The starting design was a helical minibinder of 66 residues, modelled against an archaeal MIP18 family-like domain-containing protein.

Starting binder: PRWRTWLMFARIMGEVMNQSEEFDDELDDFLSDWEDRFERAPEDDEEDLMRRFSIAFYRLLEENLQ

Target: MSLDKKDVMRVLENVYDPEYPASIVEMGMVDEDSVEVGDGEVKVQFKPTTPFCPMGGLIGVLIRYALEKALNVKAEVRVKPGTHLNEAMVNTMINDEAQYKRVLGQLSDMGMLERCVKVK

Predicted starting complex, target first:
């Protein structure tokens, strides 16, 4: 099964910002240039709406969850370099497995995964 | 309001990044103090307060890295 960037973008169109009623694609947080597709792996960089937004890590977790659920791939999601004041801390939150799992658990308990991720 | 959403997300991030009981108490106090500031501020000041909140929050996290 071969994936391309358009498959990834279709998933991302169904990931919604928890603060605004718009998808992260519609808000310009990701585009095809920010996506890399490999064998069983997808890499995405996203730009948070502001460089100091406390939601930066949460948005990255939503992206990772949506991609891994919808496409059955390993997803590496990172803040686009230079676009967040706490880039390293945010990237750790998204990609450290223990922290990712804890964030997912809290988002699930709040019903936020259901509200912000509309993938089958 | 937008600042309530930011306080909620900051709590989630803080609890994930440092799970000690001492930090949970400090985080509670920090968020409560900022909630009071947001509730008392004129709407014109809200955007500036949100920026100051975020800067203070990330400093709190940095000082309490595990």
């Amino acid at each position: 099964m071969s994936l391309d960037k358009k498959d990834v973008m279709r998933v991302l169109e169904n990931v919604y910002d928890p603060e605004y009623p718009a998808s992260i694609v519609e808000m310009g947080m990701v585009d095809e240039d920010s996506v890399e597709v490999g064998d069983g792996e997808v890499k995405v960089q996203f730009k948070p709406t502001t460089p100091f937004c406390p939601m930066g890590g949460l948005i990255g977790v939503l992206i990772r969850y949506a991609l891994e659920k919808a496409l059955n791939v390993k997803a590496e999601v990172r803040v686009k370099p230079g676009t967040h004041l706490n880039e390293a801390m945010v990237n750790t939150m998204i990609n450290d497995e223990a922290q990712y799992k804890r964030v997912l658990g809290q988002l699930s308990d709040m019903g936020m995964l259901e509200r912000c991720v509309k993938v089958k | 309001p937008r600042w309530r959403t930011w306080l909620m997300f900051a709590r989630i991030m803080g609890e994930v990044m440092n799970q000690s009981e001492e930090f949970d108490d400090e985080l509670d106090d920090f968020l409560s103090d900022w909630e009071d500031r947001f509730e008392r501020a004129p709407e014109d000041d809200e955007e500036d307060l949100m920026r100051r909140f975020s800067i203070a929050f990330y400093r709190l996290l940095e000082e309490n890295l595990q």

The binder rested on the target through its first and third helices. On helix 1, Arg2 and Trp6 engaged target Glu19, while Met8, Phe9, Ile12 and Met13 covered a largely nonpolar surface that included target Met55, Leu58, Met93 and Met110. On helix 3, Arg51 and Ser54 met target Phe52, and Tyr58 and Leu61 converged on target Met89. All structures and binding effects described here were computed, not measured.

Each round mutated the parent, meaning the best design up to that point.

## Round 1: D24L and Y58F

Binder Asp24, on helix 2, had no stable contact with the target, whereas Tyr58 lay against target Pro54, His84, Asn86 and Met89. The double mutant ranked higher and became the parent. Phe58 kept the same neighbours and Leu24 stayed out of the interface, so the contacts did not reveal which mutation helped.

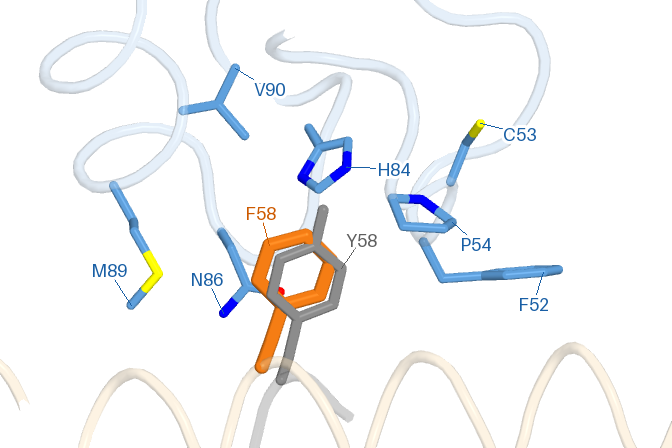
Y58F, with the old side chain in gray, the new one in orange and target residues, including Pro54, His84, Asn86 and Met89, in blue. Each close-up shows one of several predicted models, with close polar atoms joined by dashes; the text goes by what most predictions agree on, which may be fewer bonds.

## Round 2: F9Y and V16L

On helix 1, Phe9 touched target Pro18, Met55, Leu58 and Met112, and Val16 touched target Gln99, Arg102 and Val103. This pair was predicted to diminish binding and was dropped. The binder could not be placed reliably. Burying a hydroxyl among nonpolar groups, or fitting in the larger leucine, may have been costly.

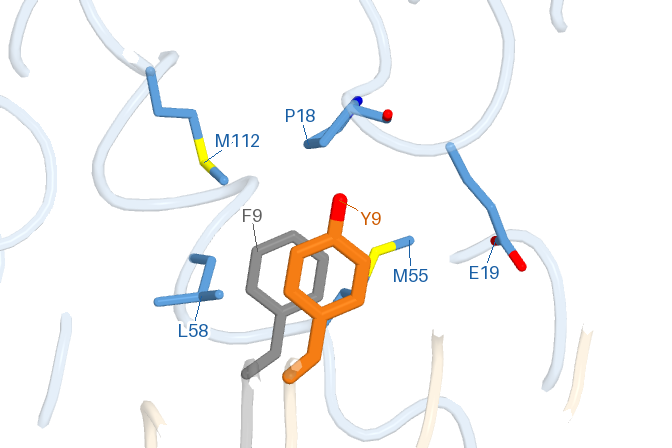
F9Y beside target Pro18, Met55, Leu58 and Met112.

## Round 3: R2Y and I12S

Binder Arg2 formed a salt bridge with target Glu19, and Ile12 rested on target Gln106 and Met110. The variant ranked lower than the parent, and its position on the target was uncertain. It gave up both a complementary charge and a hydrophobic side chain, either of which could have mattered.

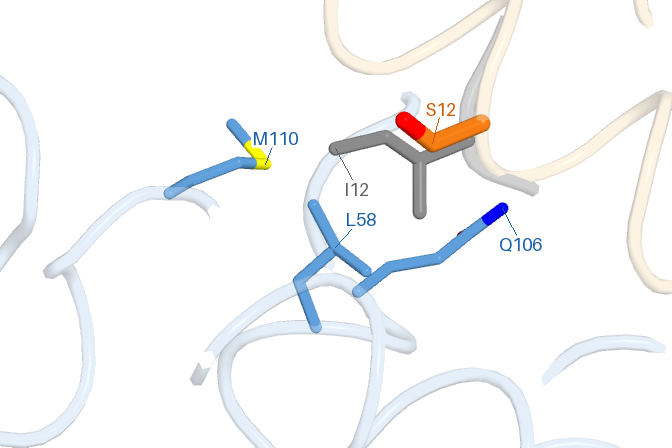
I12S near target Leu58, Gln106 and Met110.

## Round 4: E15V and F58E

Binder Glu15 only grazed target Gln106, while Phe58 nestled among target Pro54, His84, Asn86 and Met89. With both replaced, the modelled interface deteriorated. Val15 found no lasting partner, and Glu58 retained only Asn86. Trading an aromatic ring for a carboxylate, which is costly to bury, seemed the likelier cause, although the mutations were not separated.

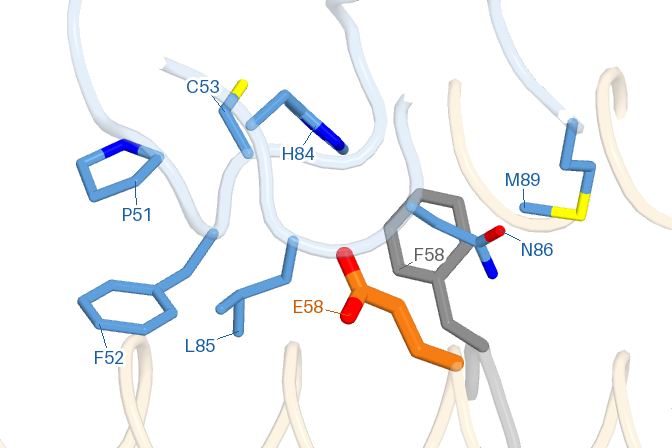
F58E among target His84, Asn86 and Met89.

## Round 5: Q19A and R51E

Gln19, in a binder loop, leaned on target Arg102, and Arg51 on helix 3 lay against target Phe52. Predicted binding was essentially unchanged, so the parent stayed. Ala19 lost its contact, but Glu51 still met Phe52, suggesting that this packing did not require a positive charge.

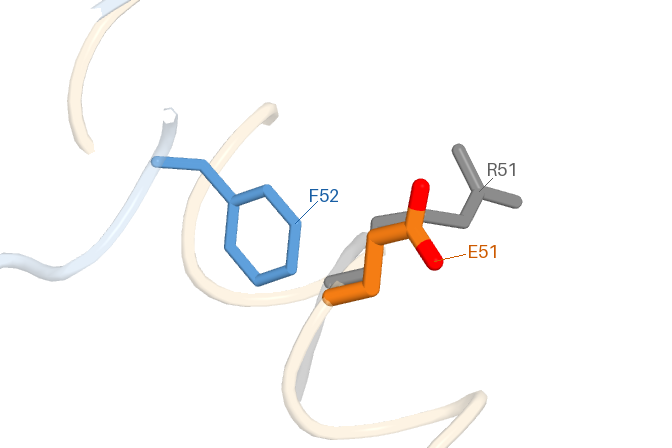
R51E next to target Phe52.

## Round 6: T5L, F9W and M17H

Along helix 1, Thr5 brushed target Glu19, Phe9 contacted target Pro18, Met55, Leu58 and Met112, and Met17 touched target Met89. The modelled interface improved, and all three mutations were carried forward.

Leu5 now covered target Pro18, Glu19 and Met55. Trp9 donated a hydrogen bond to the backbone of target Pro54 and packed against that residue, Met55, Gly57, Leu58, Met93, Val103 and Leu107. His17 made no consistent contact. An indole offers a broad nonpolar face and an NH donor, a plausible match for this pocket, but the gain could not be assigned to one mutation.

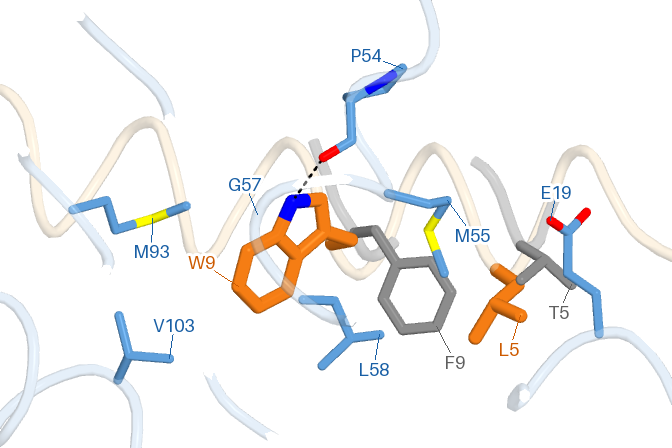
F9W and T5L with target Glu19, Pro54, Met55, Leu58, Met93 and Val103.

## Round 7: M8R and E62G

Binder Met8 lay on target Met110, and Glu62 on helix 3 lay on target Met89. The mutant was predicted to bind more weakly and was set aside. Both new residues only skimmed their partners, and binder Trp9 lost target Met93. Thinner packing may have been responsible, perhaps compounded by glycine's tendency to loosen helices.

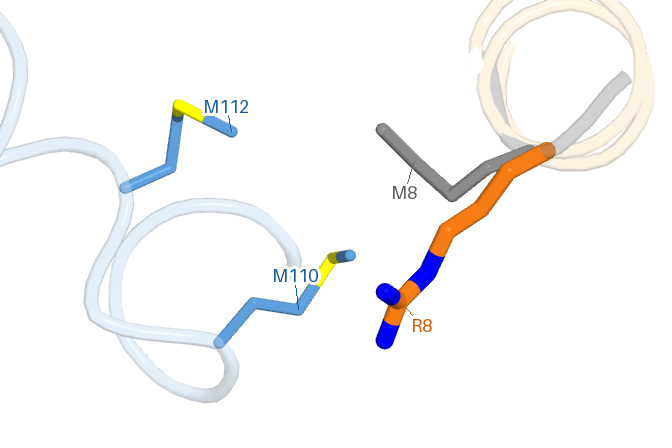
M8R beside target Met110 and Met112.

## Round 8: W9K

Binder Trp9 filled the pocket running from target Pro54 to Leu107. With lysine in its place, the design ranked far lower. Lys9 formed salt bridges with target Asp17 and Glu19 and still touched Met55 and Leu58, but the backbone hydrogen bond and much of the packing disappeared. The new charge pairs apparently could not compensate for a poorly filled hydrophobic pocket.

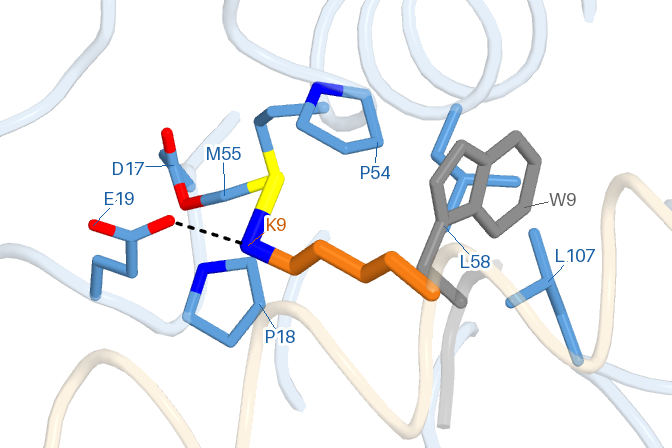
W9K with target Asp17, Glu19, Pro54, Met55 and Leu58.

## Round 9: L5G, L61F and E62I

Binder Leu5 covered target Pro18, Glu19 and Met55, while Leu61 and Glu62 shared target Met89. Together the mutations were predicted to diminish binding sharply, and no dependable binding geometry emerged. Lost packing at position 5 and crowding near Met89 were both possible explanations.

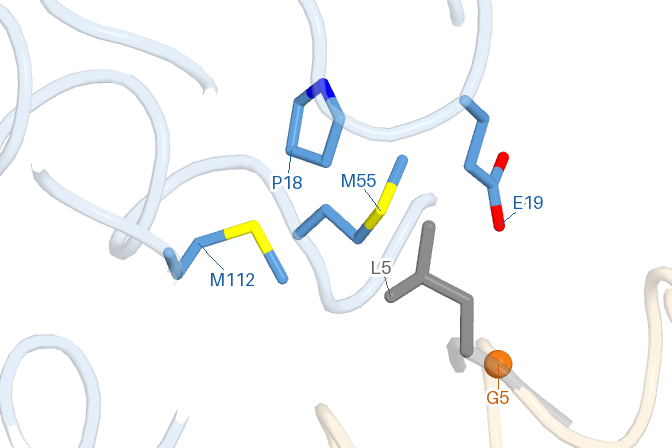
L5G near target Pro18, Glu19 and Met55.

## Round 10: E15N

Binder Glu15 made only glancing contact with target Gln106. The asparagine variant ranked about level with the parent and was not adopted. Asn15 touched Gln106 just as lightly, as might be expected of a tolerant position at the rim of the interface.

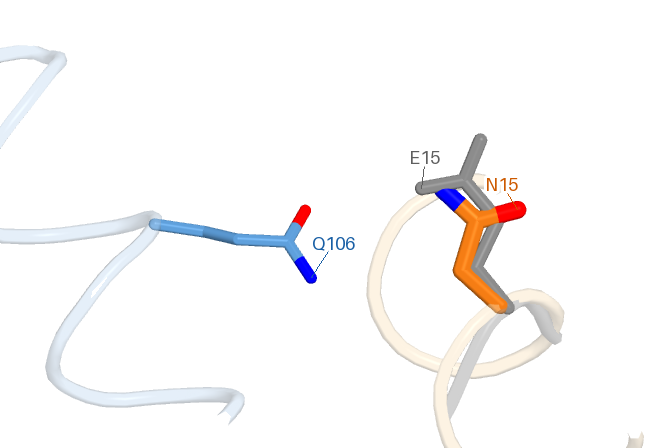
E15N next to target Gln106.

## Round 11: L5D, E15L and F57Y

In the parent, Leu5 sat against target Pro18, Glu19 and Met55, Glu15 grazed target Gln106, and Phe57 on helix 3 met target Pro54. The modelled interface deteriorated severely. Asp5 brought a negative charge close to Glu19, neither Leu15 nor Tyr57 held a contact, and binder Trp9 lost its hydrogen bond and packing with Pro54. Repulsion probably contributed, though its share was not isolated.

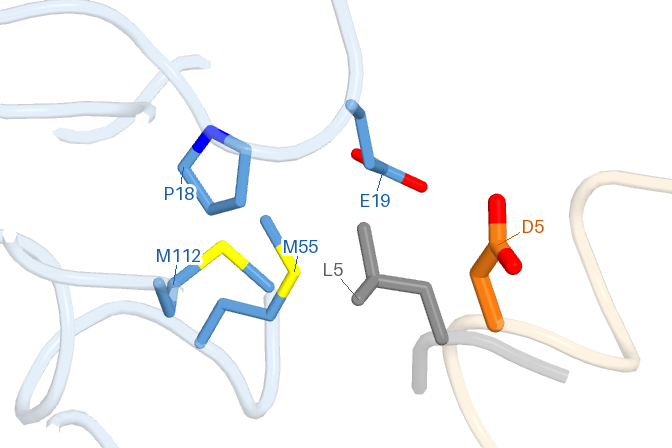
L5D beside target Pro18, Glu19 and Met55.

## Round 12: Q19W

The binder's loop residue Gln19 scarcely reached target Arg102 in this parent. Tryptophan left predicted binding much the same, and the parent was retained. Trp19 did settle against Arg102, but binder Val16 lost target Gln99, so the added bulk may simply have exchanged one peripheral contact for another.

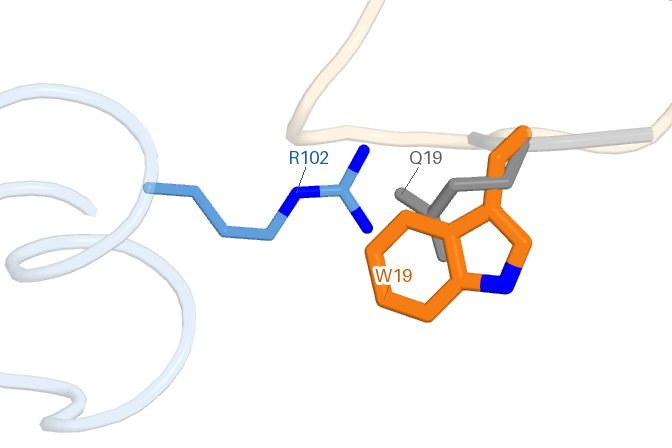
Q19W alongside target Arg102.

## Round 13: L61F

Leu61 on binder helix 3 rested against target Met89. This single mutant was predicted to bind far more weakly. Phe61 still touched Met89, while binder Trp9 lost target Leu107 and binder Met13 gained target Pro54. These modest shifts did not explain so large a penalty, although a rigid ring may have fitted poorly where leucine sat.

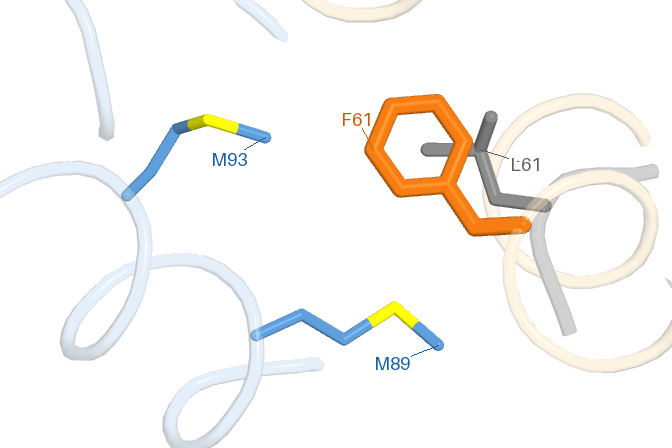
L61F with target Met89 and Met93.

## Round 14: F58D

The ring of binder Phe58 contacted target Pro54, His84 and Asn86. Substituting aspartate made the design rank much lower. Asp58 formed a hydrogen bond with Asn86 but lost the ring's packing, and binder Leu5 and Trp6 both lost target Met55. Together with round 4, this suggested that the site favored a broad nonpolar surface over an acidic group.

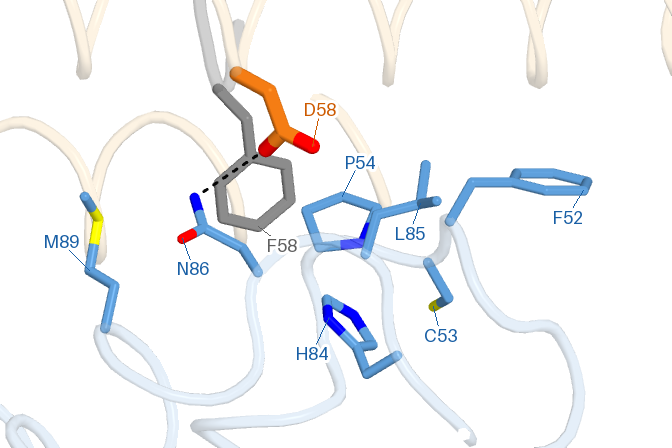
F58D among target Pro54, His84, Asn86 and Met89.

## Round 15: W9V and V16T

Binder Trp9 occupied its pocket, bonded to the backbone of target Pro54, and Val16 touched target Gln99 and Val103. Weaker binding was predicted for the pair. Thr16 kept both neighbours, whereas Val9 reached only target Pro54, Met55 and Leu58 and could not supply the hydrogen bond. Valine was probably too small, though a cost from the more polar threonine could not be excluded.

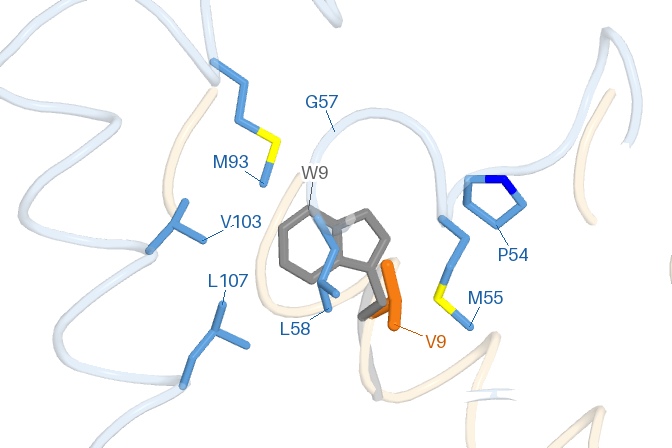
W9V with target Pro54, Met55, Leu58, Met93, Val103 and Leu107.

## Round 16: W6F, E15Y and F58D

Binder Trp6 hydrogen-bonded to target Glu19 and lay along target Phe52, Cys53, Pro54 and Met55. Glu15 brushed target Gln106, and Phe58 met target Pro54, His84 and Asn86. The triple mutant ranked far lower and yielded no trustworthy arrangement of the complex. Because F58D alone had been very damaging, the result said little about the other two mutations.

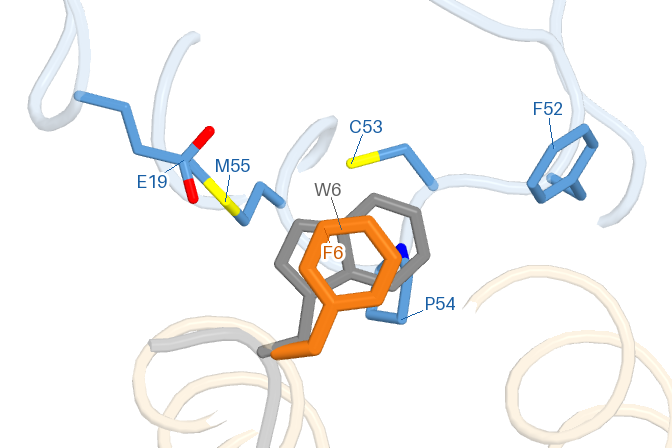
W6F near target Glu19, Phe52, Cys53, Pro54 and Met55.

## Round 17: W6V

Binder Trp6, with its hydrogen bond to target Glu19 and its packing from target Phe52 to Met55, was now mutated alone. The variant was predicted to bind far more tightly and became the parent.

Val6 touched only target Cys53 and Met55. Elsewhere, binder Arg2 gained a salt bridge with target Asp17 and packed against Glu19, while binder Phe58 reached target Val90. Removing the bulky indole may have let both helices seat more favorably. A residue with many contacts was thus not necessarily the best occupant of its position.

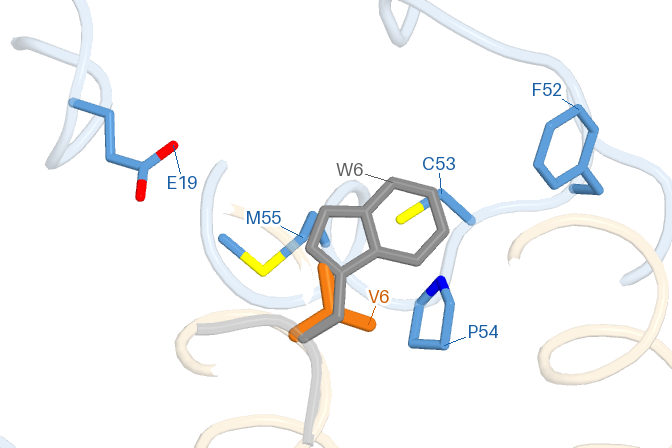
W6V near target Glu19, Phe52, Cys53, Pro54 and Met55.

## Round 18: L61F

In the new parent, Leu61 still lay against target Met89. Phenylalanine was again predicted to diminish binding greatly and was rejected. Phe61 kept the Met89 contact, leaving the cause unclear, but the same result in two backgrounds pointed to a preference for leucine's size or shape.

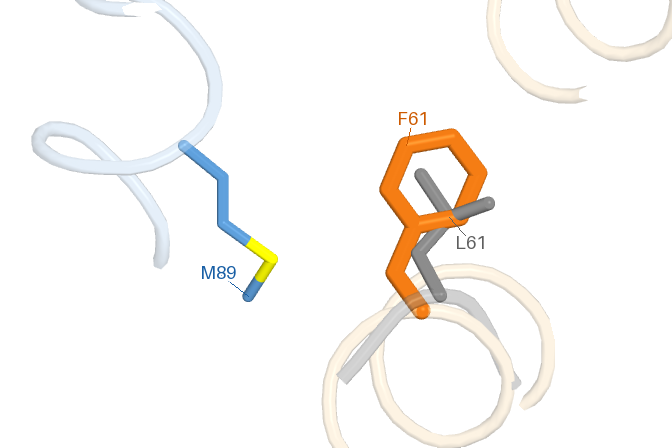
L61F next to target Met89.

## Round 19: W9F, F58Y and E62D

Binder Trp9 held its pocket, Phe58 contacted target Pro54, His84, Asn86, Met89 and Val90, and Glu62 lightly touched Met89. The modelled interface deteriorated markedly. Phe9 lacked the hydrogen bond to Pro54 and fell short of target Val103 and Leu107, Tyr58 lost Val90, and Asp62 rested on Met89. Reduced packing at both aromatic positions was a plausible cause, but their effects could not be separated from that of E62D.

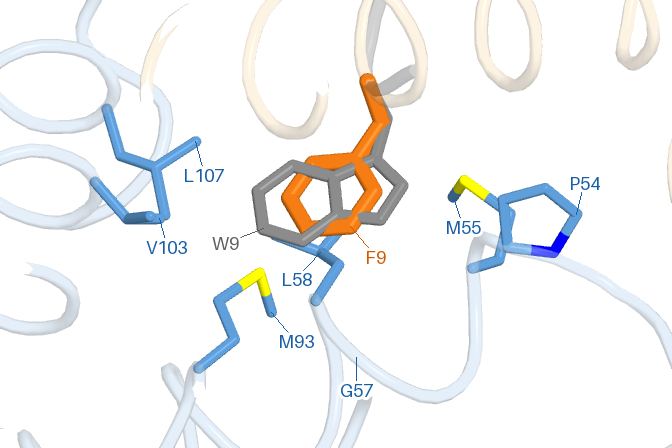
W9F with target Pro54, Met55, Leu58, Met93, Val103 and Leu107.

## The resulting design

The best design came from round 17 and ranked far higher than the start. It carried T5L, W6V, F9W, M17H, D24L and Y58F.

Final binder: PRWRLVLMWARIMGEVHNQSEEFLDELDDFLSDWEDRFERAPEDDEEDLMRRFSIAFFRLLEENLQ

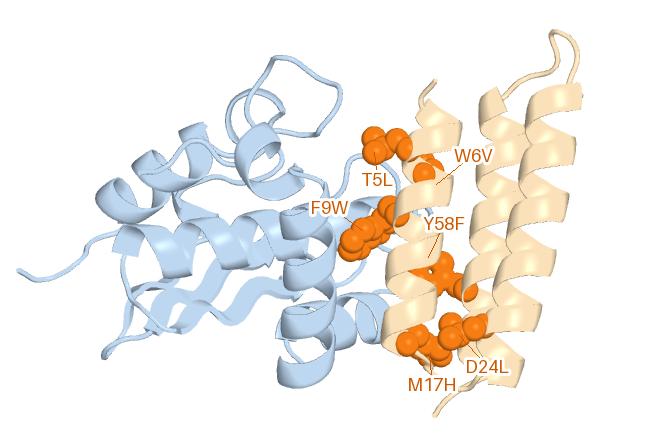
The whole final complex, with the target in pale blue, the binder in pale orange and the side chains that differ from the start as orange spheres.

The predictions favored a binder built around two aromatic anchors. Tryptophan at position 9 spanned the pocket lined by target Met55, Leu58, Met93, Val103 and Leu107 while bonding to the backbone of Pro54. Phenylalanine at position 58 covered the patch around target His84, Asn86 and Met89. Beside these anchors, the preferred binder side chains were aliphatic: leucine at 5, a compact valine at 6 and leucine at 61. Arginine at 2 complemented target Asp17 and Glu19, while binder positions 15, 19 and 51 tolerated some substitution.

The clearest things to avoid, judged by single mutations, were lysine at 9, aspartate at 58, tryptophan at 6 and phenylalanine at 61. Combined mutations also argued, less directly, against smaller residues at 9 and an acidic residue at 5. Overall, the predictions favored nonpolar side chains sized to each site, and new salt bridges or hydrogen bonds did not make up for losing an anchor.